# Interface substitutions in a minibinder against a Pseudonocardia PE family protein

The target was a PE family protein from Pseudonocardia.

Target sequence: MPDMLRVDPHRLTAAREAYDKALDELEPQLDHLLNAGFIRTPWLGDNVSNEVVARYNSMVMKSDLGTYQAMRRYGIELKAIRDQFAQMEQAYLAAEAANARLPRRVE

Starting binder sequence: NIEEEIDPVKEFLEEAIAKLERSAKKRKDGGDDDDDEEKEKKLESLLDFMKQVLDILKEIREVLDKIKKIHDRLSKIFGDDDDD

Computed backbone of the complex, before any changes:
Amino acid sequence: MPDMLRVDPHRLTAAREAYDKALDELEPQLDHLLNAGFIRTPWLGDNVSNEVVARYNSMVMKSDLGTYQAMRRYGIELKAIRDQFAQMEQAYLAAEAANARLPRRVE
Amino acid sequence: NIEEEIDPVKEFLEEAIAKLERSAKKRKDGGDDDDDEEKEKKLESLLDFMKQVLDILKEIREVLDKIKKIHDRLSKIFGDDDDD
């Protein structure tokens, strides 16, 4: 069987590690956004502050299509991609271990 | 898609901060309201909160840019011909 399409295992590891790093950077920012939370009290009757608070809560925190929920879904998708690379990485390592048990390329 | 959620919020926050800062300057020029100190503290807290959220969104945007670069590189490595 030709090996012209063999995937470089260092590329699989690098891809999985890149996704791990991106997830590690994303999660704390999502936690910060959730912990910042909703603005509960409008600034005393000012139209500008009332509009700002209402818009912020709607755009960022409460909507199913809001920024927090969109980023949370995106994080789940990134995790799935990372897991696919981890599975490919593990399958390659298993194949290499099986080949190492065979007497090939004895020097 | 995710940029369509973040960029409008960033633009909103930038404009809201500017409007609140203009409003605060206008009140200081007016000078005679004896509850101004409490309102100034609340306004400063709101501004600080909005700037914090803006910074969080900017950091998230940077992560998204890194993810896009990862996807572009993986496209080149693992095939432009995975059609499906």

All structures and binding changes described here were computed by a model, and none was measured.

## Along the binder's two helices

Round 1 introduced F49Y/E59L/H71W into helix 2 of the starting binder, the initial template (the best design so far). F49 had rested on target A36, I39 and Y56, E59 lay against target Q29, and H71 hydrogen-bonded to target Y19. The complex was predicted to form about as readily. Y49 lost target I39, L59 kept its partner, and W71 exchanged the hydrogen bond for packing on target I81 and F85. Gains and losses may have cancelled, and the template was kept.

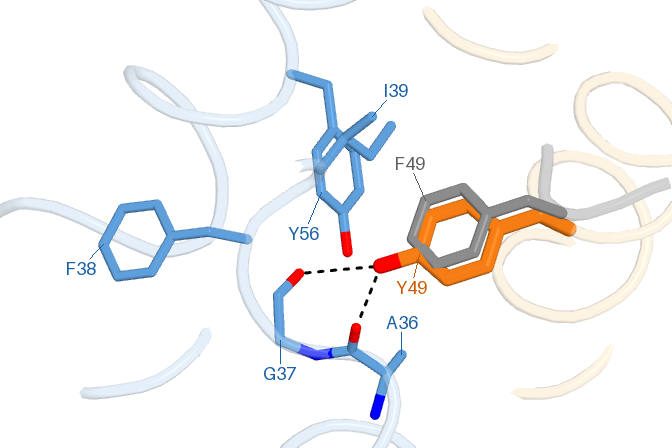
F49Y beside target A36, I39 and Y56, with the old side chain gray, the new one orange and target residues blue. Each close-up shows one of several predicted models, with close polar atoms joined by dashes; the text counts only contacts that most of the models share.

Round 2 tested I2A/F49L/F78L. I2 had contacted target A70 and M71, F49 target A36, I39 and Y56, and F78 target V7, L12 and F85. Predicted binding was essentially unchanged, so the template stood. A2 met target M71 and Y74, L78 retained only target V7, and L49 lost target Y56. Binder L13 picked up that tyrosine, perhaps compensating.

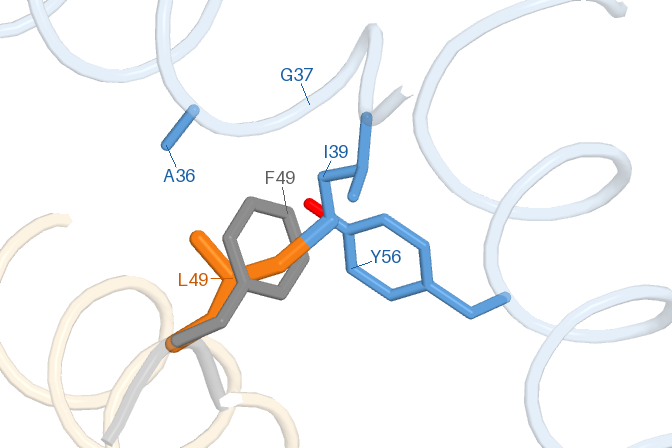
F49L beside target A36, I39 and Y56.

Round 3 made L13F/F49L/L74W. L13 had grazed target Y56, a partner of binder F49, while L74 sat on target A15 and F85. The variant was modelled as on par with the template and was not retained. F13 reached target Y56 and V60, L49 again lost target Y56, and W74 lay on target R11, A14 and A15. The larger rings apparently fitted without net benefit.

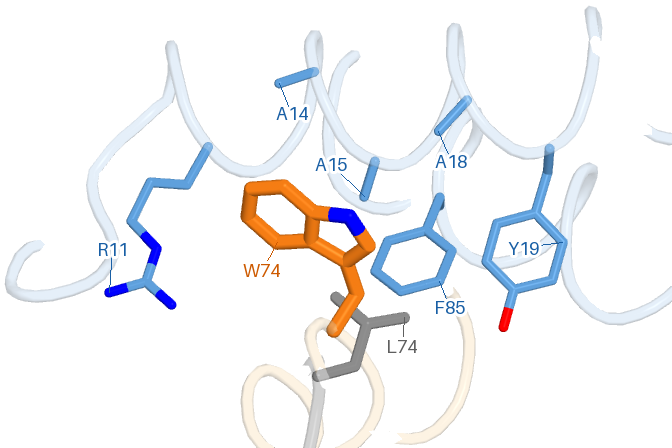
L74W among target R11, A14, A15 and F85.

Round 4 placed I6L/V9T/R27E in helix 1, where I6 had touched target M71, V9 touched target M59, and R27 formed a salt bridge with target D46. The model predicted an equivalent binder, leaving the template in place. L6 kept its partner, T9 hydrogen-bonded to target T67, and E27 sat near the like charge of target D46. Either the salt bridge mattered little or the new bond offset its loss.

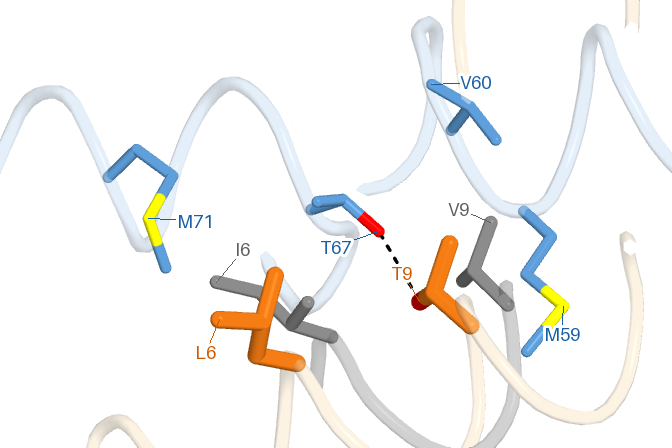
V9T and I6L with target M59, V60, T67 and M71.

## The middle of helix 2

Round 5 combined V53H/I56A/L64I. V53 had contacted target L33 and Y56, I56 target Q29, H32 and L33, and L64 target Y74. Computed binding was roughly preserved, and the template stayed. The variant could not be placed reliably on the target, so contacts could not explain the result, which was weak evidence of tolerance.

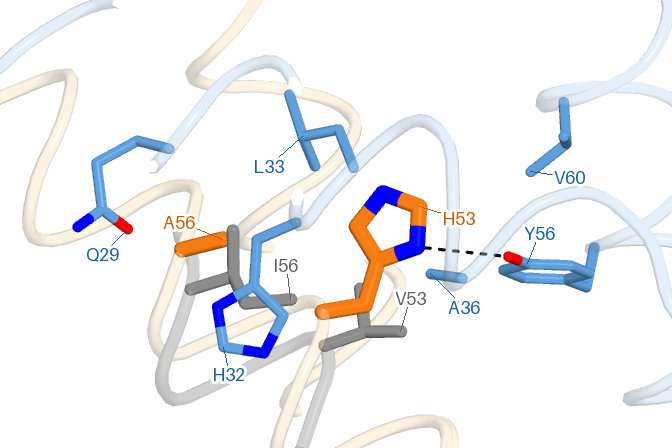
V53H and I56A near target Q29, H32, L33 and Y56.

Round 6 introduced L57F/D82V, in helix 2 and the C-terminal loop respectively. Neither original residue had touched the target consistently. The complex was predicted to form far more readily, and this design became the template. F57 reached target L33, V60, T67 and M71, binder V9 gained target V60, and V82 made no steady contact. The ring probably filled a largely hydrophobic pocket beyond leucine's reach, although L57F was not tested alone.

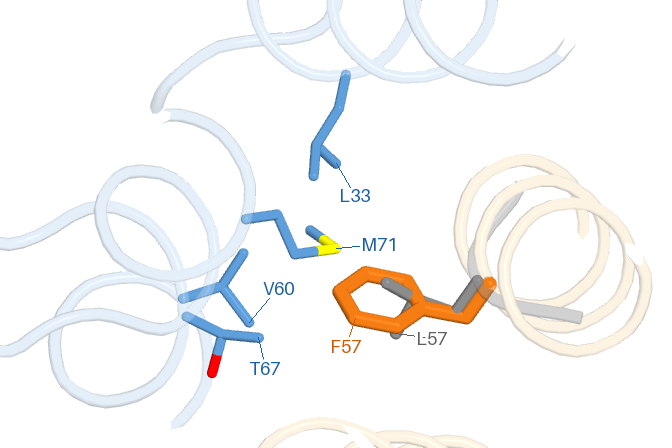
L57F with target L33, V60, T67 and M71.

Round 7 tested K42R/L43F/F57V. K42 had brushed target W43 and L44, L43 had brushed target L44, and F57 occupied the pocket just described. Binding was predicted to weaken, and the variant was dropped. R42 hydrogen-bonded to the backbone of target W43 and F43 met target L44, but V57 had no stable partner. Valine, like leucine, seemed too short for the pocket.

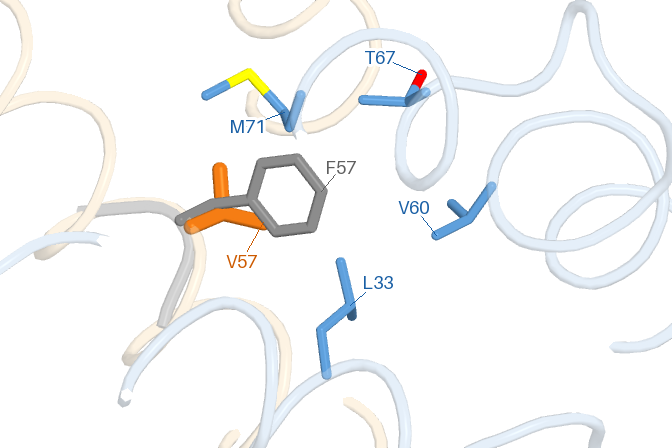
F57V with target L33, V60, T67 and M71.

Round 8 made V53L/V63I/D83P. V53 had lain on target L33 and Y56 and V63 on target A22 and E25, while D83 had no regular partner. The variant was predicted to bind better than the template and replaced it. L53 contacted target I39 and Y56, I63 target E25 and L26, and P83 target I81. Slightly larger aliphatic side chains and a nonpolar loop contact may together have outweighed the contacts lost by binder F49, I56 and F57.

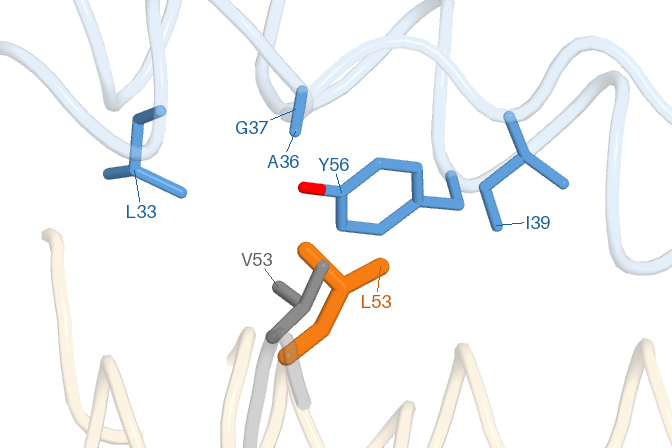
V53L among target L33, I39 and Y56.

## The ends of helix 2 and the C-terminal loop

Round 9 introduced K39Y/L46A/K66R. K39 had skimmed target L44, L46 touched target V53, and K66 formed a salt bridge with target E25. An equivalent binder was predicted, and the template was kept. Y39 settled on target L44, R66 preserved the salt bridge, and A46 lost steady contact. The conserved charge and the tyrosine's packing may have cushioned that loss.

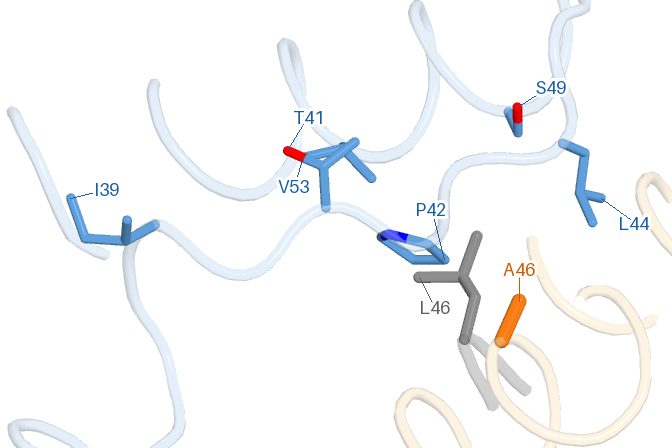
L46A near target I39, L44 and V53.

Round 10 tested I6S/I77Q/P83Y, at residues that had touched target M71, R11 and I81, respectively. Modelled affinity was maintained, and the substitutions were not carried forward. Y83 hydrogen-bonded to target Y19 and lay on target I81 and F85. However, S6 disengaged, Q77 only grazed target R11, and binder I2 lost target A70 and M71. Gains in the loop plausibly balanced losses in helix 1.

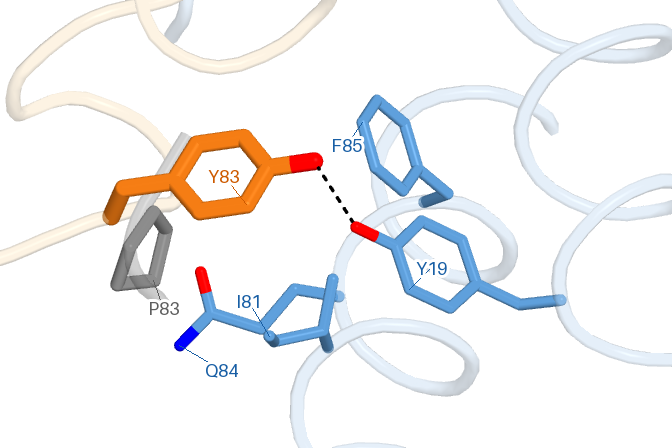
P83Y beside target Y19, I81, Q84 and F85.

## Helix 1 and its neighbours on helix 2

Round 11 combined I2L/F12Y/L53N. I2 had contacted target A70, M71 and Y74, F12 target V52, R55, Y56 and M59, and L53 target I39 and Y56. The complex was expected to form less readily, so the template stood. L2 kept the same partners, Y12 replaced packing on target V52 with a hydrogen bond to its backbone, and N53 hydrogen-bonded to target Y56. Polar groups are costly to strip of water, and these bonds may not have repaid the lost nonpolar packing.

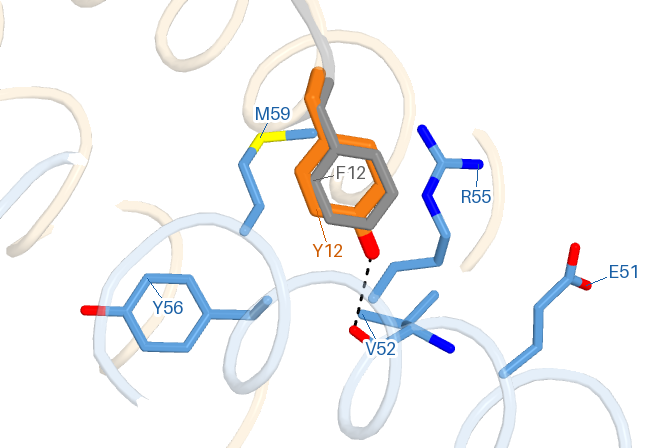
F12Y with target V52, R55, Y56 and M59.

Round 12 made V9Y/F12Y/L64M. V9 had rested on target M59, V60 and T67, F12 on the patch around target Y56, and L64 on target Y74. The model predicted weaker binding, and the variant was discarded. The binder shifted, leaving Y12 without steady contact, Y9 scarcely reaching target M59 and M64 just brushing target M71. Because Y12 had stayed engaged in round 11, crowding by Y9 was a plausible cause, though M64 could have contributed.

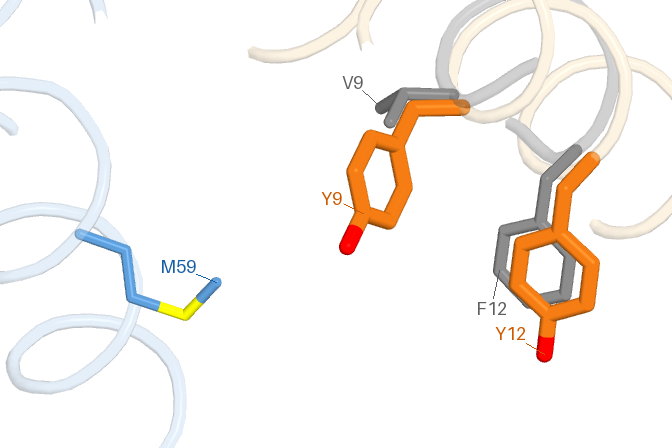
F12Y and V9Y near target M59, with the old binder superposed on the new pose.

Round 13 introduced L20Y/L46I. L20 had contacted target V48 and S49, and L46 target V53. In predicted binding the variant was inferior to the template, which was retained. Y20 kept both partners and added a hydrogen bond to target S49, while I46 moved to target W43 and L44. Binder M50 lost target V52 and binder F57 lost target M71, suggesting that the substitutions disturbed central packing.

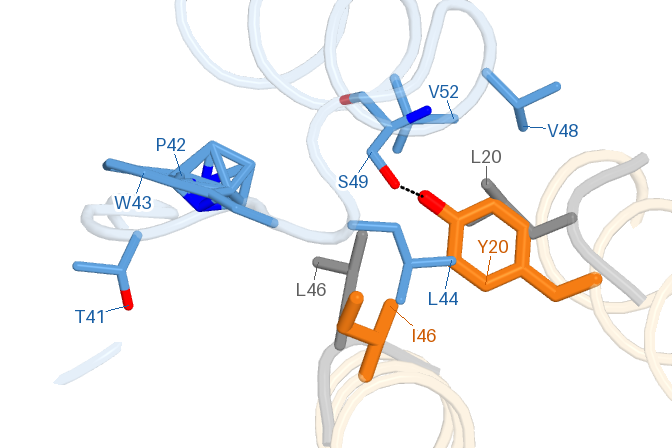
L46I and L20Y among target W43, L44, V48 and S49.

Round 14 tested I2M/L64V/D80I. I2 had touched target A70, M71 and Y74, L64 shared that tyrosine, and loop residue D80 had no consistent partner. The model predicted a superior binder, which became the template. M2 lay on target M71 and Y74, V64 kept target Y74, and I80 remained unengaged. Binder H71 now packed against and hydrogen-bonded to target Y19. A subtle reseating of helix 2 may have helped, since the substituted residues' own contacts did not explain the gain.

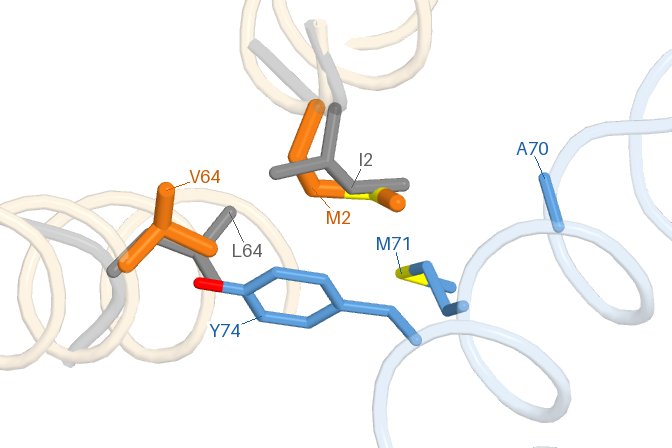
I2M and L64V with target A70, M71 and Y74.

Round 15 made K19R/D29A/K42R. K19 had lain on target V48 and K42 on target W43 and L44, while D29 had no stable contact. Computed binding was preserved, and the template was unchanged. R19 added a salt bridge to target E51, R42 retained only target W43, and A29 stayed unengaged. The new ion pair probably contributed little, as is common where water competes.

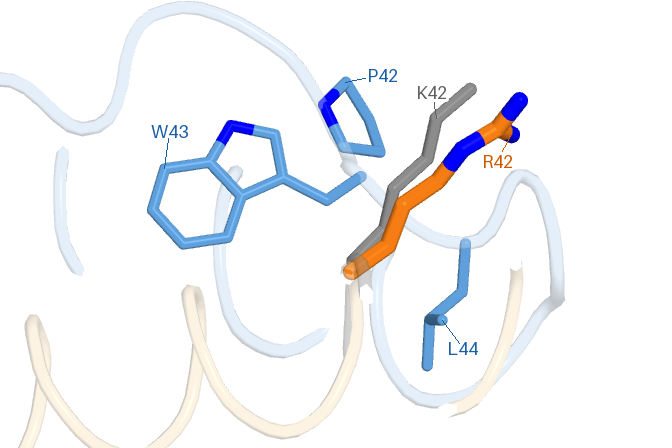
K42R beside target P42, W43 and L44.

Round 16 combined F12L/K42F/L53Y. F12 had contacted target V52, R55, Y56 and M59, K42 target W43 and L44, and L53 target I39 and Y56. The complex was predicted to form far less readily, and the variant was rejected. No reliable pose emerged to explain why. Removing the ring at position 12 while crowding position 53 was one possible cause.

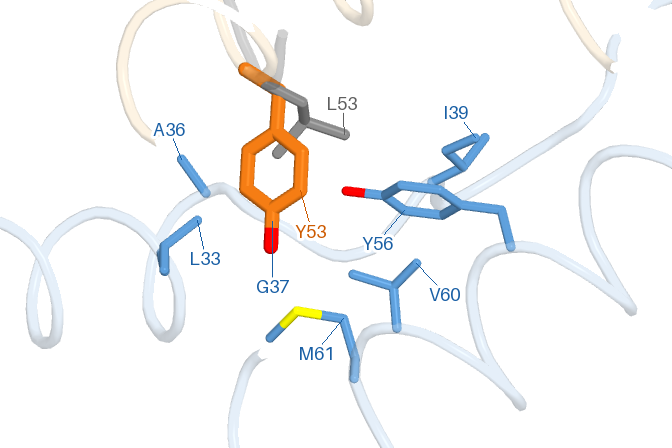
L53Y near target L33, I39, Y56 and V60.

## The whole interface

The best design came from round 14 and was predicted to bind far better than the starting binder, with a confidently modelled interface. It carried I2M/V53L/L57F/V63I/L64V/D80I/D82V/D83P.

Final binder sequence: NMEEEIDPVKEFLEEAIAKLERSAKKRKDGGDDDDDEEKEKKLESLLDFMKQLLDIFKEIREIVDKIKKIHDRLSKIFGIDVPD

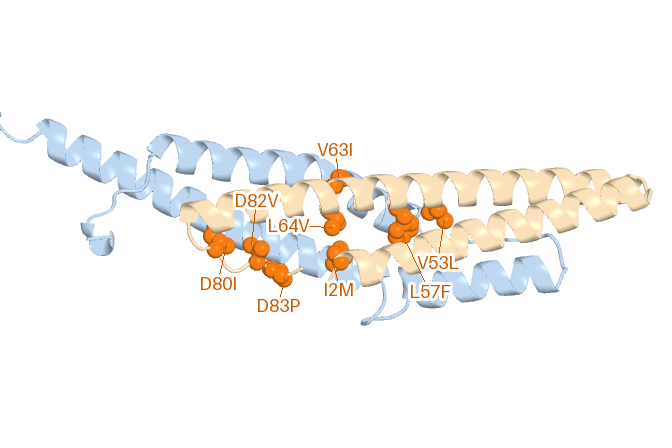
The final complex, with the target pale blue, the binder pale orange and side chains that differ from the start as orange spheres.

The predictions favored a continuous hydrophobic face across both binder helices. The clearest preference was for phenylalanine at binder position 57, reaching target L33, V60 and M71 where leucine and valine did not. Around it, the favored binder had F12 on the patch around target Y56, a small residue at 9, leucine at 20, 46 and 53, and nonpolar side chains at 2, 63 and 64. Binder K66 paired with target E25, as arginine also could, and binder H71 hydrogen-bonded to target Y19. Binder positions 49, 74 and 78 accepted other hydrophobic side chains. Each improvement also replaced a binder loop aspartate with a nonpolar residue, though that effect was never isolated.

The predictions disfavored combinations that shortened binder F57, replaced binder F12, or put tyrosine at 9 or 20, or asparagine or tyrosine at 53. Because substitutions always came in groups, these assignments remained inferences. Overall, modelled binding favored well-fitted nonpolar packing over extra hydrogen bonds or salt bridges gained at its expense.